# Minibinder design against RimI

The target was the ribosomal protein S18 acetylase RimI from Sporolactobacillus.

Target sequence: MNIRAAKPSDLTQILTILNEVSRDLQEKGVNQWNYPWDQEPIEDALKQNQAFMLTLGNHVIGTFFISEIDAISTCVIKPQSLYLNKIALLPEYQGKNYGSEIMKFALLYAEKQHKPAYLDCWAGNDRLKTFYKTHGFDYLGDYPEANYSISVFRGKS

Starting binder sequence: MTRIEELRAEYAELMEEAFAVARNLESAEDRRILAALNREMYAINEEIKALGGDPTKNLPAELQYFLSDGPLTPAQLAAYRRRQQ

Backbone model:
């Protein structure tokens, strides 16, 4: 398994992965993401070197993004901190500990950038909250996000 | 008022504005306003630290349960759930 920075030529494959994972979540009753994904925001993130690919040999099995963020709800953060988001593993590769490798990569990436790293999830998703707490992230609390709440986590340094 | 007390009063006002924006977060403009409020509050935290203060004491008590680092009490959880409806 390898993690590499995505290139602009990866755009179609990234959209395919995001759409497939989003459809699978909806079929399981989890309306986390709408699909199909709009191309332009993903293309813009690629131009900013924010997208990453997980591969087994020549086969891409997932993608994730590390962007910069200036605010997360009412959780006060250092402006232009790193934000790990859009973590998508193809369904047949889920539950095989690849999420753990993404967490390790993101924490090392943040250390090299000398920036804090953040992520969030729906405050009711106890499984994800436990996963983040056991993979190098500190729980900071629950914060309002329009008509629901998110749990915000920061990478241990 | 001491300088730290003035900064904490300013922080509390900004945080009340930030809560209002976050609960009605709908547009790119709302996100820009929240980012501006975050920058001001972050700068206040840095100034309080430079003066030897503790920024974790900047929040009024009524806002602190949203920033708790641990499990919510039953009362806090009930209030939280009511806000989610």
């Amino acid at each position: 398994m390898n993690i590499r920075a995505a290139k602009p030529s990866d755009l179609t494959q990234i959209l395919t992965i995001l759409n497939e994972v989003s459809r699978d979540l909806q079929e399981k009753g989890v309306n986390q993401w709408n699909y199909p994904w709009d191309q332009e925001p993903i293309e813009d993130a690629l131009k900013q070197n924010q997208a990453f690919m997980l591969t087994l040999g020549n086969h891409v099995i997932g993608t994730f993004f590390i962007s910069e963020i200036d605010a997360i709800s009412t959780c006060v953060i250092k402006p232009q901190s790193l934000y790990l988001n859009k973590i998508a593993l193809l369904p047949e590769y889920q539950g095989k500990n690849y999420g753990s490798e993404i967490m390790k990569f993101a924490l090392l990436y943040a250390e090299k950038q000398h920036k804090p790293a953040y992520l969030d999830c729906w405050a009711g998703n106890d499984r994800l909250k436990t996963f983040y707490k056991t993979h190098g992230f500190d729980y900071l609390g629950d914060y309002p996000e329009a008509n629901y709440s998110i749990s915000v986590f920061r990478g241990k340094s | 008022m001491t300088r730290i007390e003035e900064l904490r009063a300013e922080y509390a006002e900004l945080m009340e504005e930030a809560f209002a924006v976050a609960r009605n977060l709908e547009s790119a403009e709302d996100r820009r306003i929240l980012a501006a409020l975050n920058r001001e509050m972050y700068a206040i935290n840095e100034e309080i630290k430079a003066l030897g203060g503790d920024p974790t004491k900047n929040l009024p008590a009524e806002l602190q349960y949203f920033l708790s680092d641990g499990p919510l009490t039953p009362a806090q959880l009930a209030a939280y759930r009511r806000r989610q409806q």

Every structure and outcome below was computed, and nothing about binding was measured in the laboratory.

1. The first design introduced N38D, R39L, M41W and Y42L into the binder's second helix. N38 had hydrogen-bonded to the backbone of target D70 and I77 and touched A71, R39 had grazed target P79, M41 had met target V76, and Y42 had covered target V76 through P79. The set was predicted to be severely damaging, and no reliable complex emerged. Aspartate lacks asparagine's side-chain hydrogen-bond donor and leucine offers less surface than tyrosine, but no single cause could be identified.

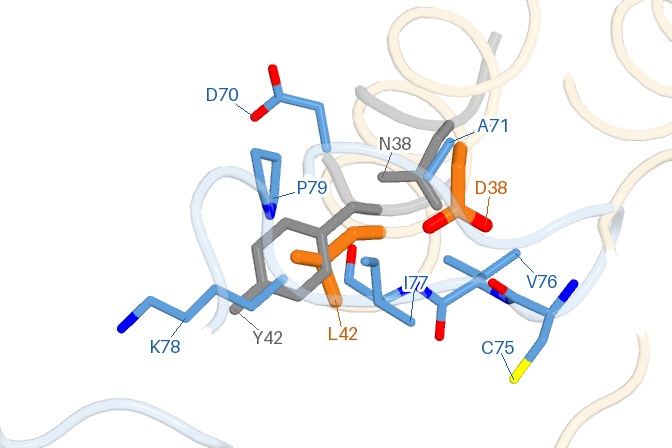
N38D and Y42L are overlaid on the earlier pose near target D70, A71 and C75 through P79, with old side chains gray, new ones orange and target residues blue. These views use one predicted model apiece and draw its polar contacts as dashes; the text counts only contacts that most of the models share.

2. F19Y, L67M, D69M and Y80F were applied to the starting binder. F19 had rested against target T74 and P144, and L67 against target Y143, while D69 and Y80 had no lasting partners. This design underperformed badly in silico. Its placement was uncertain, so contacts could not explain why these mostly conservative changes cost so much.

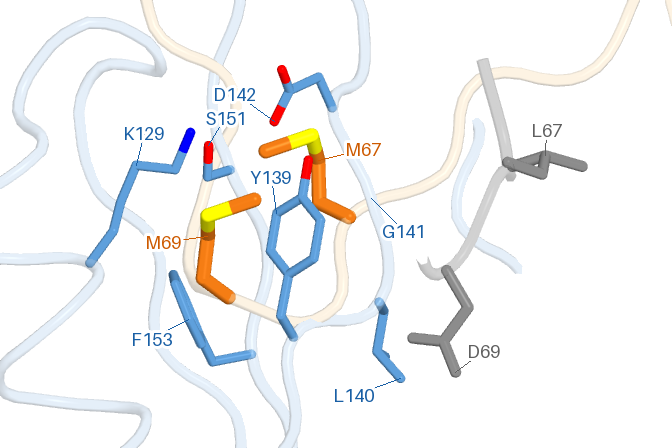
D69M and L67M are overlaid on the earlier pose near target K129, Y139 through D142, and F153.

3. L25R altered a binder loop residue that had only brushed target E145 and A146. The mutation was predicted to boost binding greatly, and this design became the incumbent, the best so far and the basis for further changes. The binder repositioned, yet R25 made no persistent target contact. The benefit belonged to this one mutation but was probably indirect, perhaps through the shape or charge of the loop.

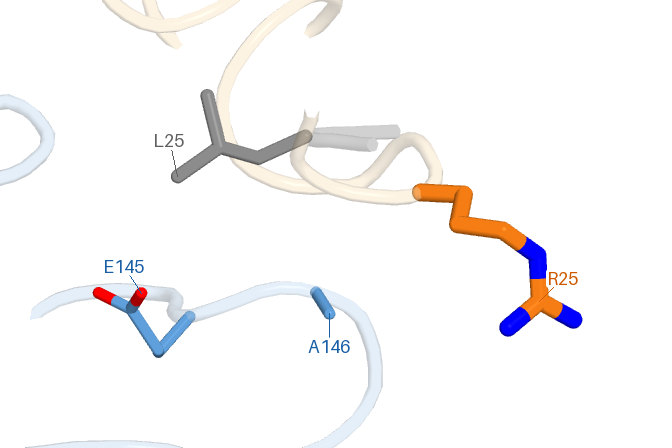
L25R is shown with target E145 and A146.

4. E26R, A35E, L67Q and Y80I came next. A35 had lightly touched target D70 and A71, L67 had skimmed target D142, and E26 and Y80 had lacked regular contacts. The modelled interface deteriorated sharply, leaving no dependable binding arrangement. Glutamate at binder position 35 may have been repelled by target D70, although the other mutations could also have contributed.

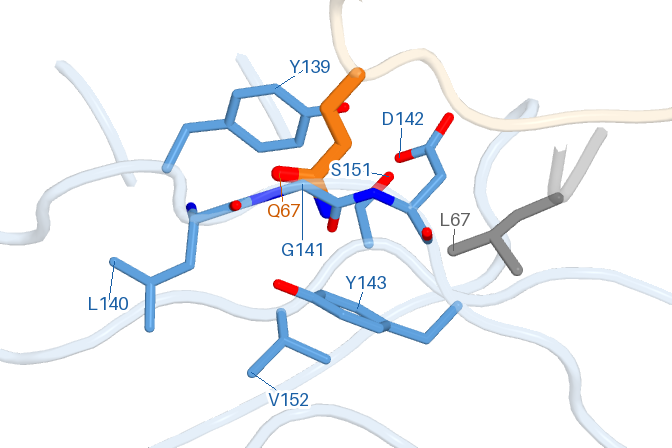
L67Q is overlaid on the earlier pose near target Y139 through Y143.

5. This design combined A18E, L34H, P71T and T73L. Binder L34 had lain against target A71 and S73, A18 had grazed target T74, P71 had grazed target Y148, and T73 had no steady partner. Together they were predicted to diminish binding greatly, and the complex could not be modelled with confidence. Larger or more polar groups at binder positions 18 and 34 may have fitted poorly against the target loop.

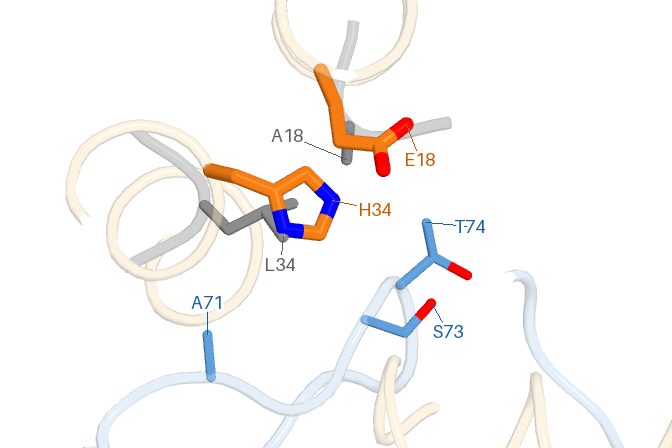
L34H and A18E are overlaid on the earlier pose near target A71, S73 and T74.

6. A22D, L67I and Y80F were tested together. The backbone of A22 had hydrogen-bonded to that of target A146, L67 had brushed target D142, and Y80 had been out of regular contact. The design fell far below the incumbent in silico. The binder moved and I67 reached target Y143, but D22 lost the hydrogen bond and F19 left target P144. A larger, acidic side chain plausibly prevented the close approach that backbone pairing requires.

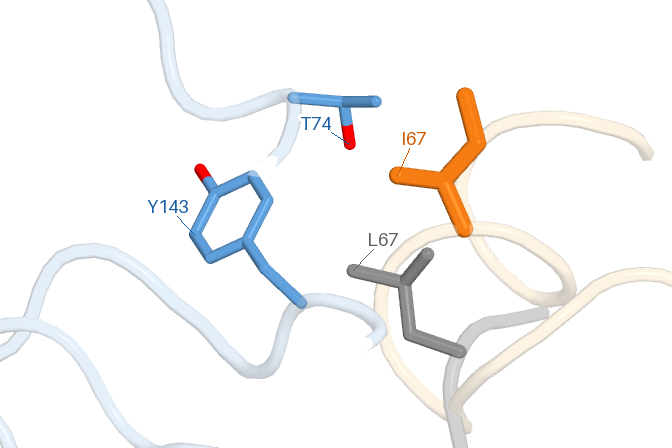
L67I is shown near target T74 and Y143, with the old binder overlaid on the new pose.

7. The next mutations were A9E, A35V and L72V. Of the original residues only A35 had touched the target, and lightly, at D70 and A71. The combination was predicted to be advantageous and became the incumbent. In an adjusted pose, V35 sat against target D70, while E9 stayed clear. Binder V72 and L77 met target W122, and binder Q76 leaned on target N147 and hydrogen-bonded to its backbone. The extra buried surface may have helped, but no mutation could be credited alone.

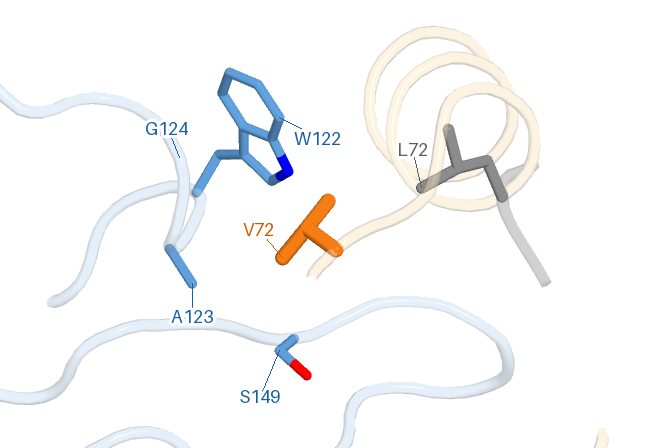
L72V is shown near target W122, A123, G124 and S149, with the old binder overlaid on the new pose.

8. R23S, V35E and R82Q followed. R23 had leaned on target P144, V35 on target D70, and R82 had skimmed target N31 and N34. The modelled interface deteriorated markedly. The binder shifted, S23 merely grazed target K78, and E35 and Q82 had no stable partners. Binder Y11 and Y42 also lost target V76, and V72 lost target W122. Likely causes were the removal of arginine's long side chain from target P144 and, again, an acid facing target D70.

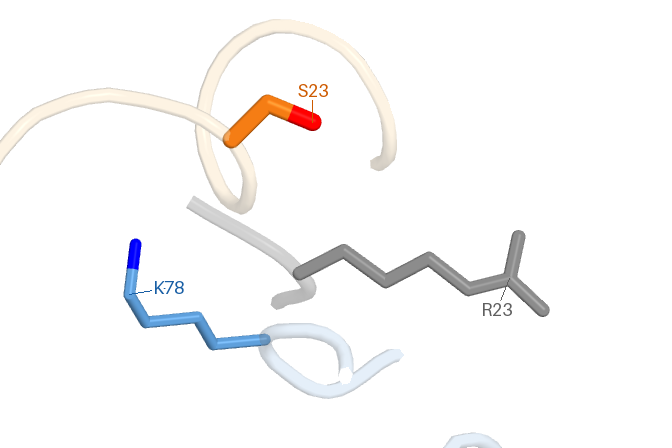
R23S is shown near target K78, with the old binder overlaid on the new pose.

9. This design carried E26R, M41D, V72I and L77T. E26 had sat near the similarly charged target E145, M41 had contacted target V76, and V72 and L77 had shared target W122. A large loss of binding was predicted, with no trustworthy pose. Any relief of repulsion at binder position 26 may have been outweighed by placing aspartate and threonine against hydrophobic partners.

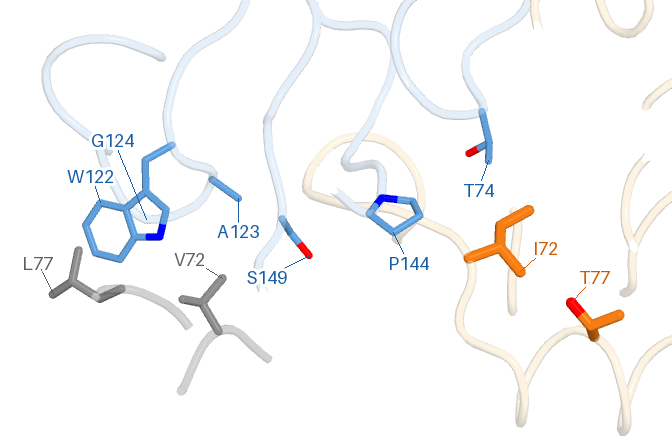
V72I and L77T are overlaid on the earlier pose near target T74, W122 and P144.

10. F19W, M41R and L77F enlarged three binder residues, which had contacted target T74 and P144, target V76, and target W122, respectively. The result underperformed heavily in silico and gave no convincing complex. Crowding was one possibility. Another was that a charge of either sign at binder position 41 suited target V76 poorly.

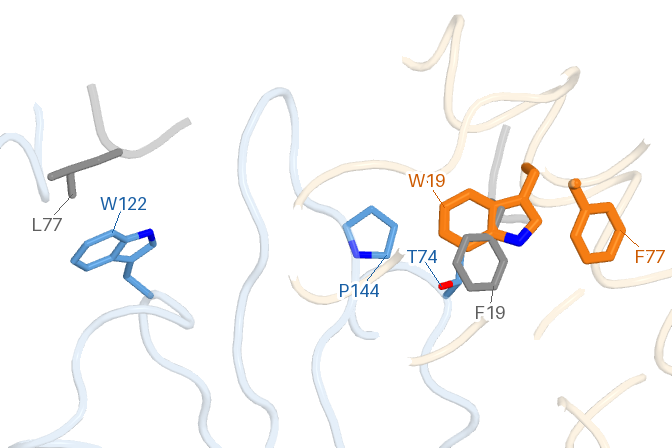
F19W and L77F are shown with target T74, W122 and P144.

11. F19Y, E26Q, P71S and A75E were introduced together. F19 had lain against target T74 and P144, E26 had been near the negative charge of target E145, and P71 and A75 had no consistent contacts. This design outperformed the incumbent in silico and replaced it. Y19 kept both partners, Q26 lightly touched target E145, and S71 and E75 stayed free. Relief of charge repulsion was a plausible, unproven reason. The binder also moved, giving up the V72 contact with target W122 and the Q76 contacts with target N147, so these appeared dispensable.

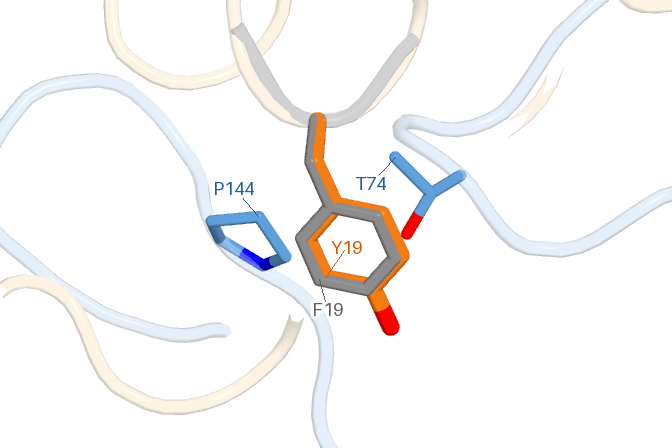
F19Y is shown with target T74 and P144.

12. Y19F, V35A and E75A restored three starting residues, alongside T56S. Y19 had contacted target T74 and P144, V35 had contacted target D70, and T56 and E75 had no regular partners. The changes were predicted to be tolerated, with essentially no difference, and the incumbent was kept. F19 held the same contacts, A35 brushed target D70 and A71, and binder N38 gained a close contact with target I77. Neither the tyrosine hydroxyl nor the valine seemed essential, which pointed tentatively to E26Q or P71S as the source of the preceding gain.

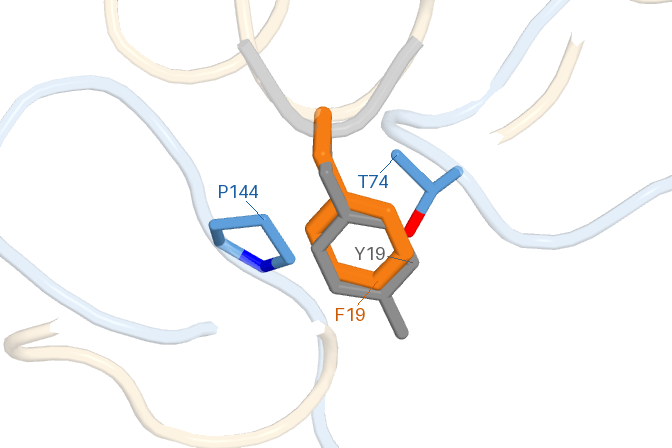
Y19F is shown with target T74 and P144.

13. A22I, N24H and L34E were then tried. A22 had nestled against target P144 while pairing with the backbone of A146, N24 had grazed target A146, and L34 had rested on target S73. They were predicted to be highly damaging, and the binder's placement became uncertain. Isoleucine may have been too bulky for the backbone pairing, and glutamate may have been a poor substitute for leucine's nonpolar surface.

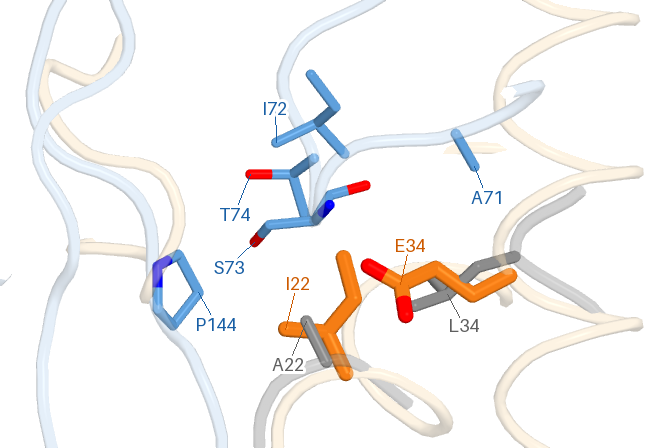
A22I and L34E are overlaid on the earlier pose near target A71 through T74 and P144.

14. Y42H changed only the binder tyrosine that had spanned target V76, I77, K78 and P79. It was predicted to diminish binding drastically, leaving no credible pose. This loss could be assigned to one position. Histidine's smaller, more polar ring probably could not cover this largely nonpolar stretch.

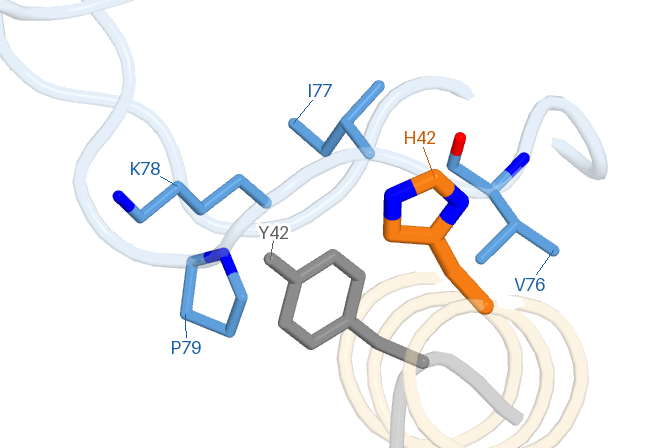
Y42H is overlaid on the earlier pose near target V76 through P79.

15. Y11I, Y19Q and Y42W altered three binder tyrosines. Y11 had met target V76, Y19 target T74 and P144, and Y42 target V76 through P79. The design underperformed in silico, though less severely than the previous one. In a shifted pose, W42 preserved all of the tyrosine's partners, whereas I11 lost contact and Q19 retained only target T74. The decline therefore seemed more likely to come from the aromatic rings removed at positions 11 and 19.

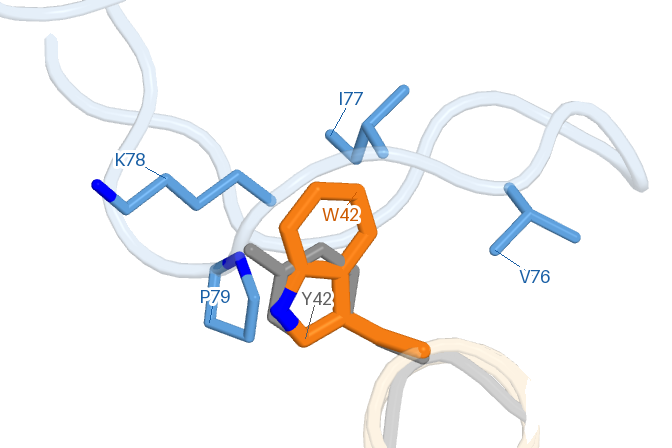
Y42W is shown with target V76 through P79.

16. This design contained Y19R, A22S and N38H. Y19 had bridged target T74 and P144, A22 had adjoined target P144 and bonded to A146, and N38 had touched target A71 and bonded to the backbone of D70 and I77. The modelled interface deteriorated greatly, with no reliable arrangement. Histidine may have been unable to reproduce asparagine's hydrogen-bond geometry, although the other two changes also affected central contacts.

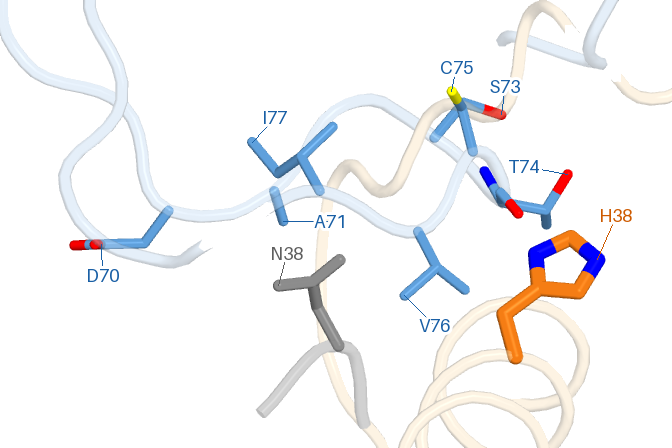
N38H is overlaid on the earlier pose near target D70, A71 and S73 through I77.

17. Y19F, Q26R, N38F and Y42I were combined. Y19 had contacted target T74 and P144, Q26 had skimmed target E145, N38 had bonded to the backbone of target D70 and I77, and Y42 had covered target V76 through P79. The prediction was a steep fall in binding, without a dependable complex. Since F19 had served before, suspicion fell on the lost asparagine hydrogen bonds and the lost ring at position 42. Arginine at position 26 had also appeared only in designs that fared poorly, though never alone.

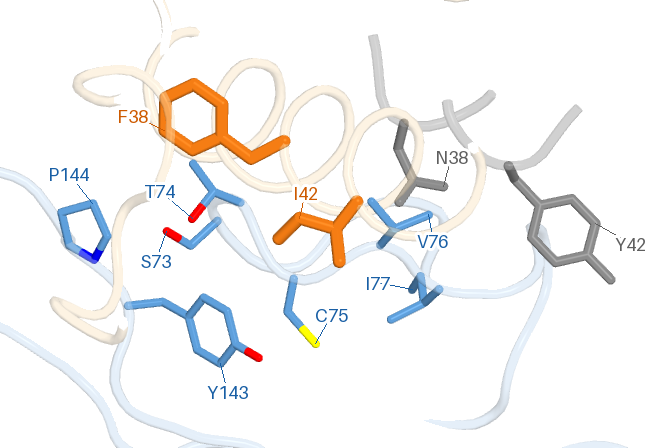
N38F and Y42I are overlaid on the earlier pose near target S73 through I77, Y143 and P144.

18. M15Q, A18S, Y19L and V35T were applied together. M15 had pressed on target T74, A18 had brushed it, Y19 had linked it to target P144, and V35 had met target D70. The set was predicted to be strongly damaging, and no pose could be trusted. Three of the mutations reduced the nonpolar surface around target T74, which may have weakened that patch.

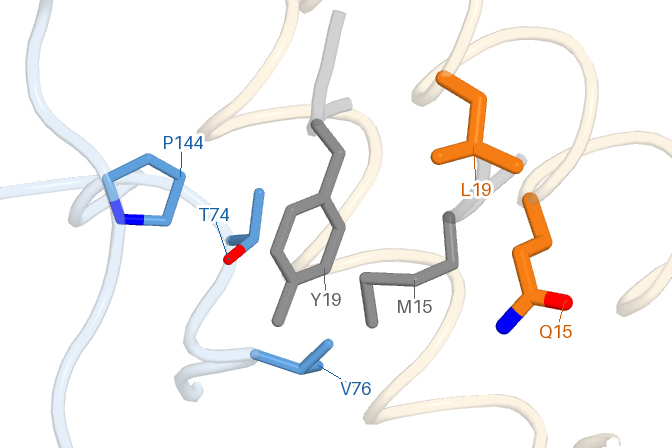
Y19L and M15Q are overlaid on the earlier pose near target T74, V76 and P144.

Design 11 was the best overall. It carried A9E, F19Y, L25R, E26Q, A35V, P71S, L72V and A75E, far outperformed the starting binder in silico, and had a confidently predicted interface.

Final binder sequence: MTRIEELREEYAELMEEAYAVARNRQSAEDRRILVALNREMYAINEEIKALGGDPTKNLPAELQYFLSDGSVTPEQLAAYRRRQQ

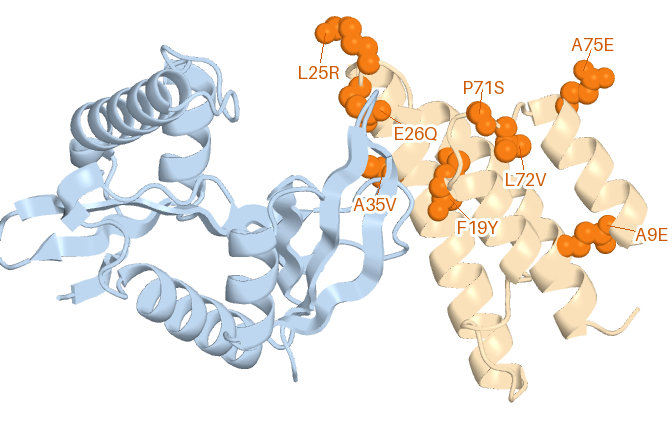
The whole final complex is shown with the target pale blue, the binder pale orange and side chains that differ from the start as orange spheres.

The predictions favored a binder whose first two helices gripped the target's D70 through P79 loop and its P144 through A146 segment. On the first helix, this meant tyrosine at position 11 against target V76, methionine at 15 against target T74, and phenylalanine or tyrosine at 19 across target T74 and P144. A small alanine at 22 accompanied backbone pairing with target A146, and arginine at 23 leaned on target P144. In the following loop, arginine at 25 helped without a lasting contact, and neutral glutamine at 26 appeared suitable near target E145.

On the second helix, the models favored leucine at 34 against target S73, alanine or valine at 35, and asparagine at 38 to bond with the backbone of target D70 and I77. Arginine at 39 formed a salt bridge with target D70, methionine at 41 met target V76, and a large aromatic ring at 42, with tyrosine the best supported, covered target V76 through P79.

The predictions argued against acids facing target D70, charges beside target V76, larger residues at binder position 22, replacement of binder N38, and smaller side chains at binder position 42. Only L25R and Y42H were tested alone, so the other preferences remained inferences from combined mutations and modelled contacts.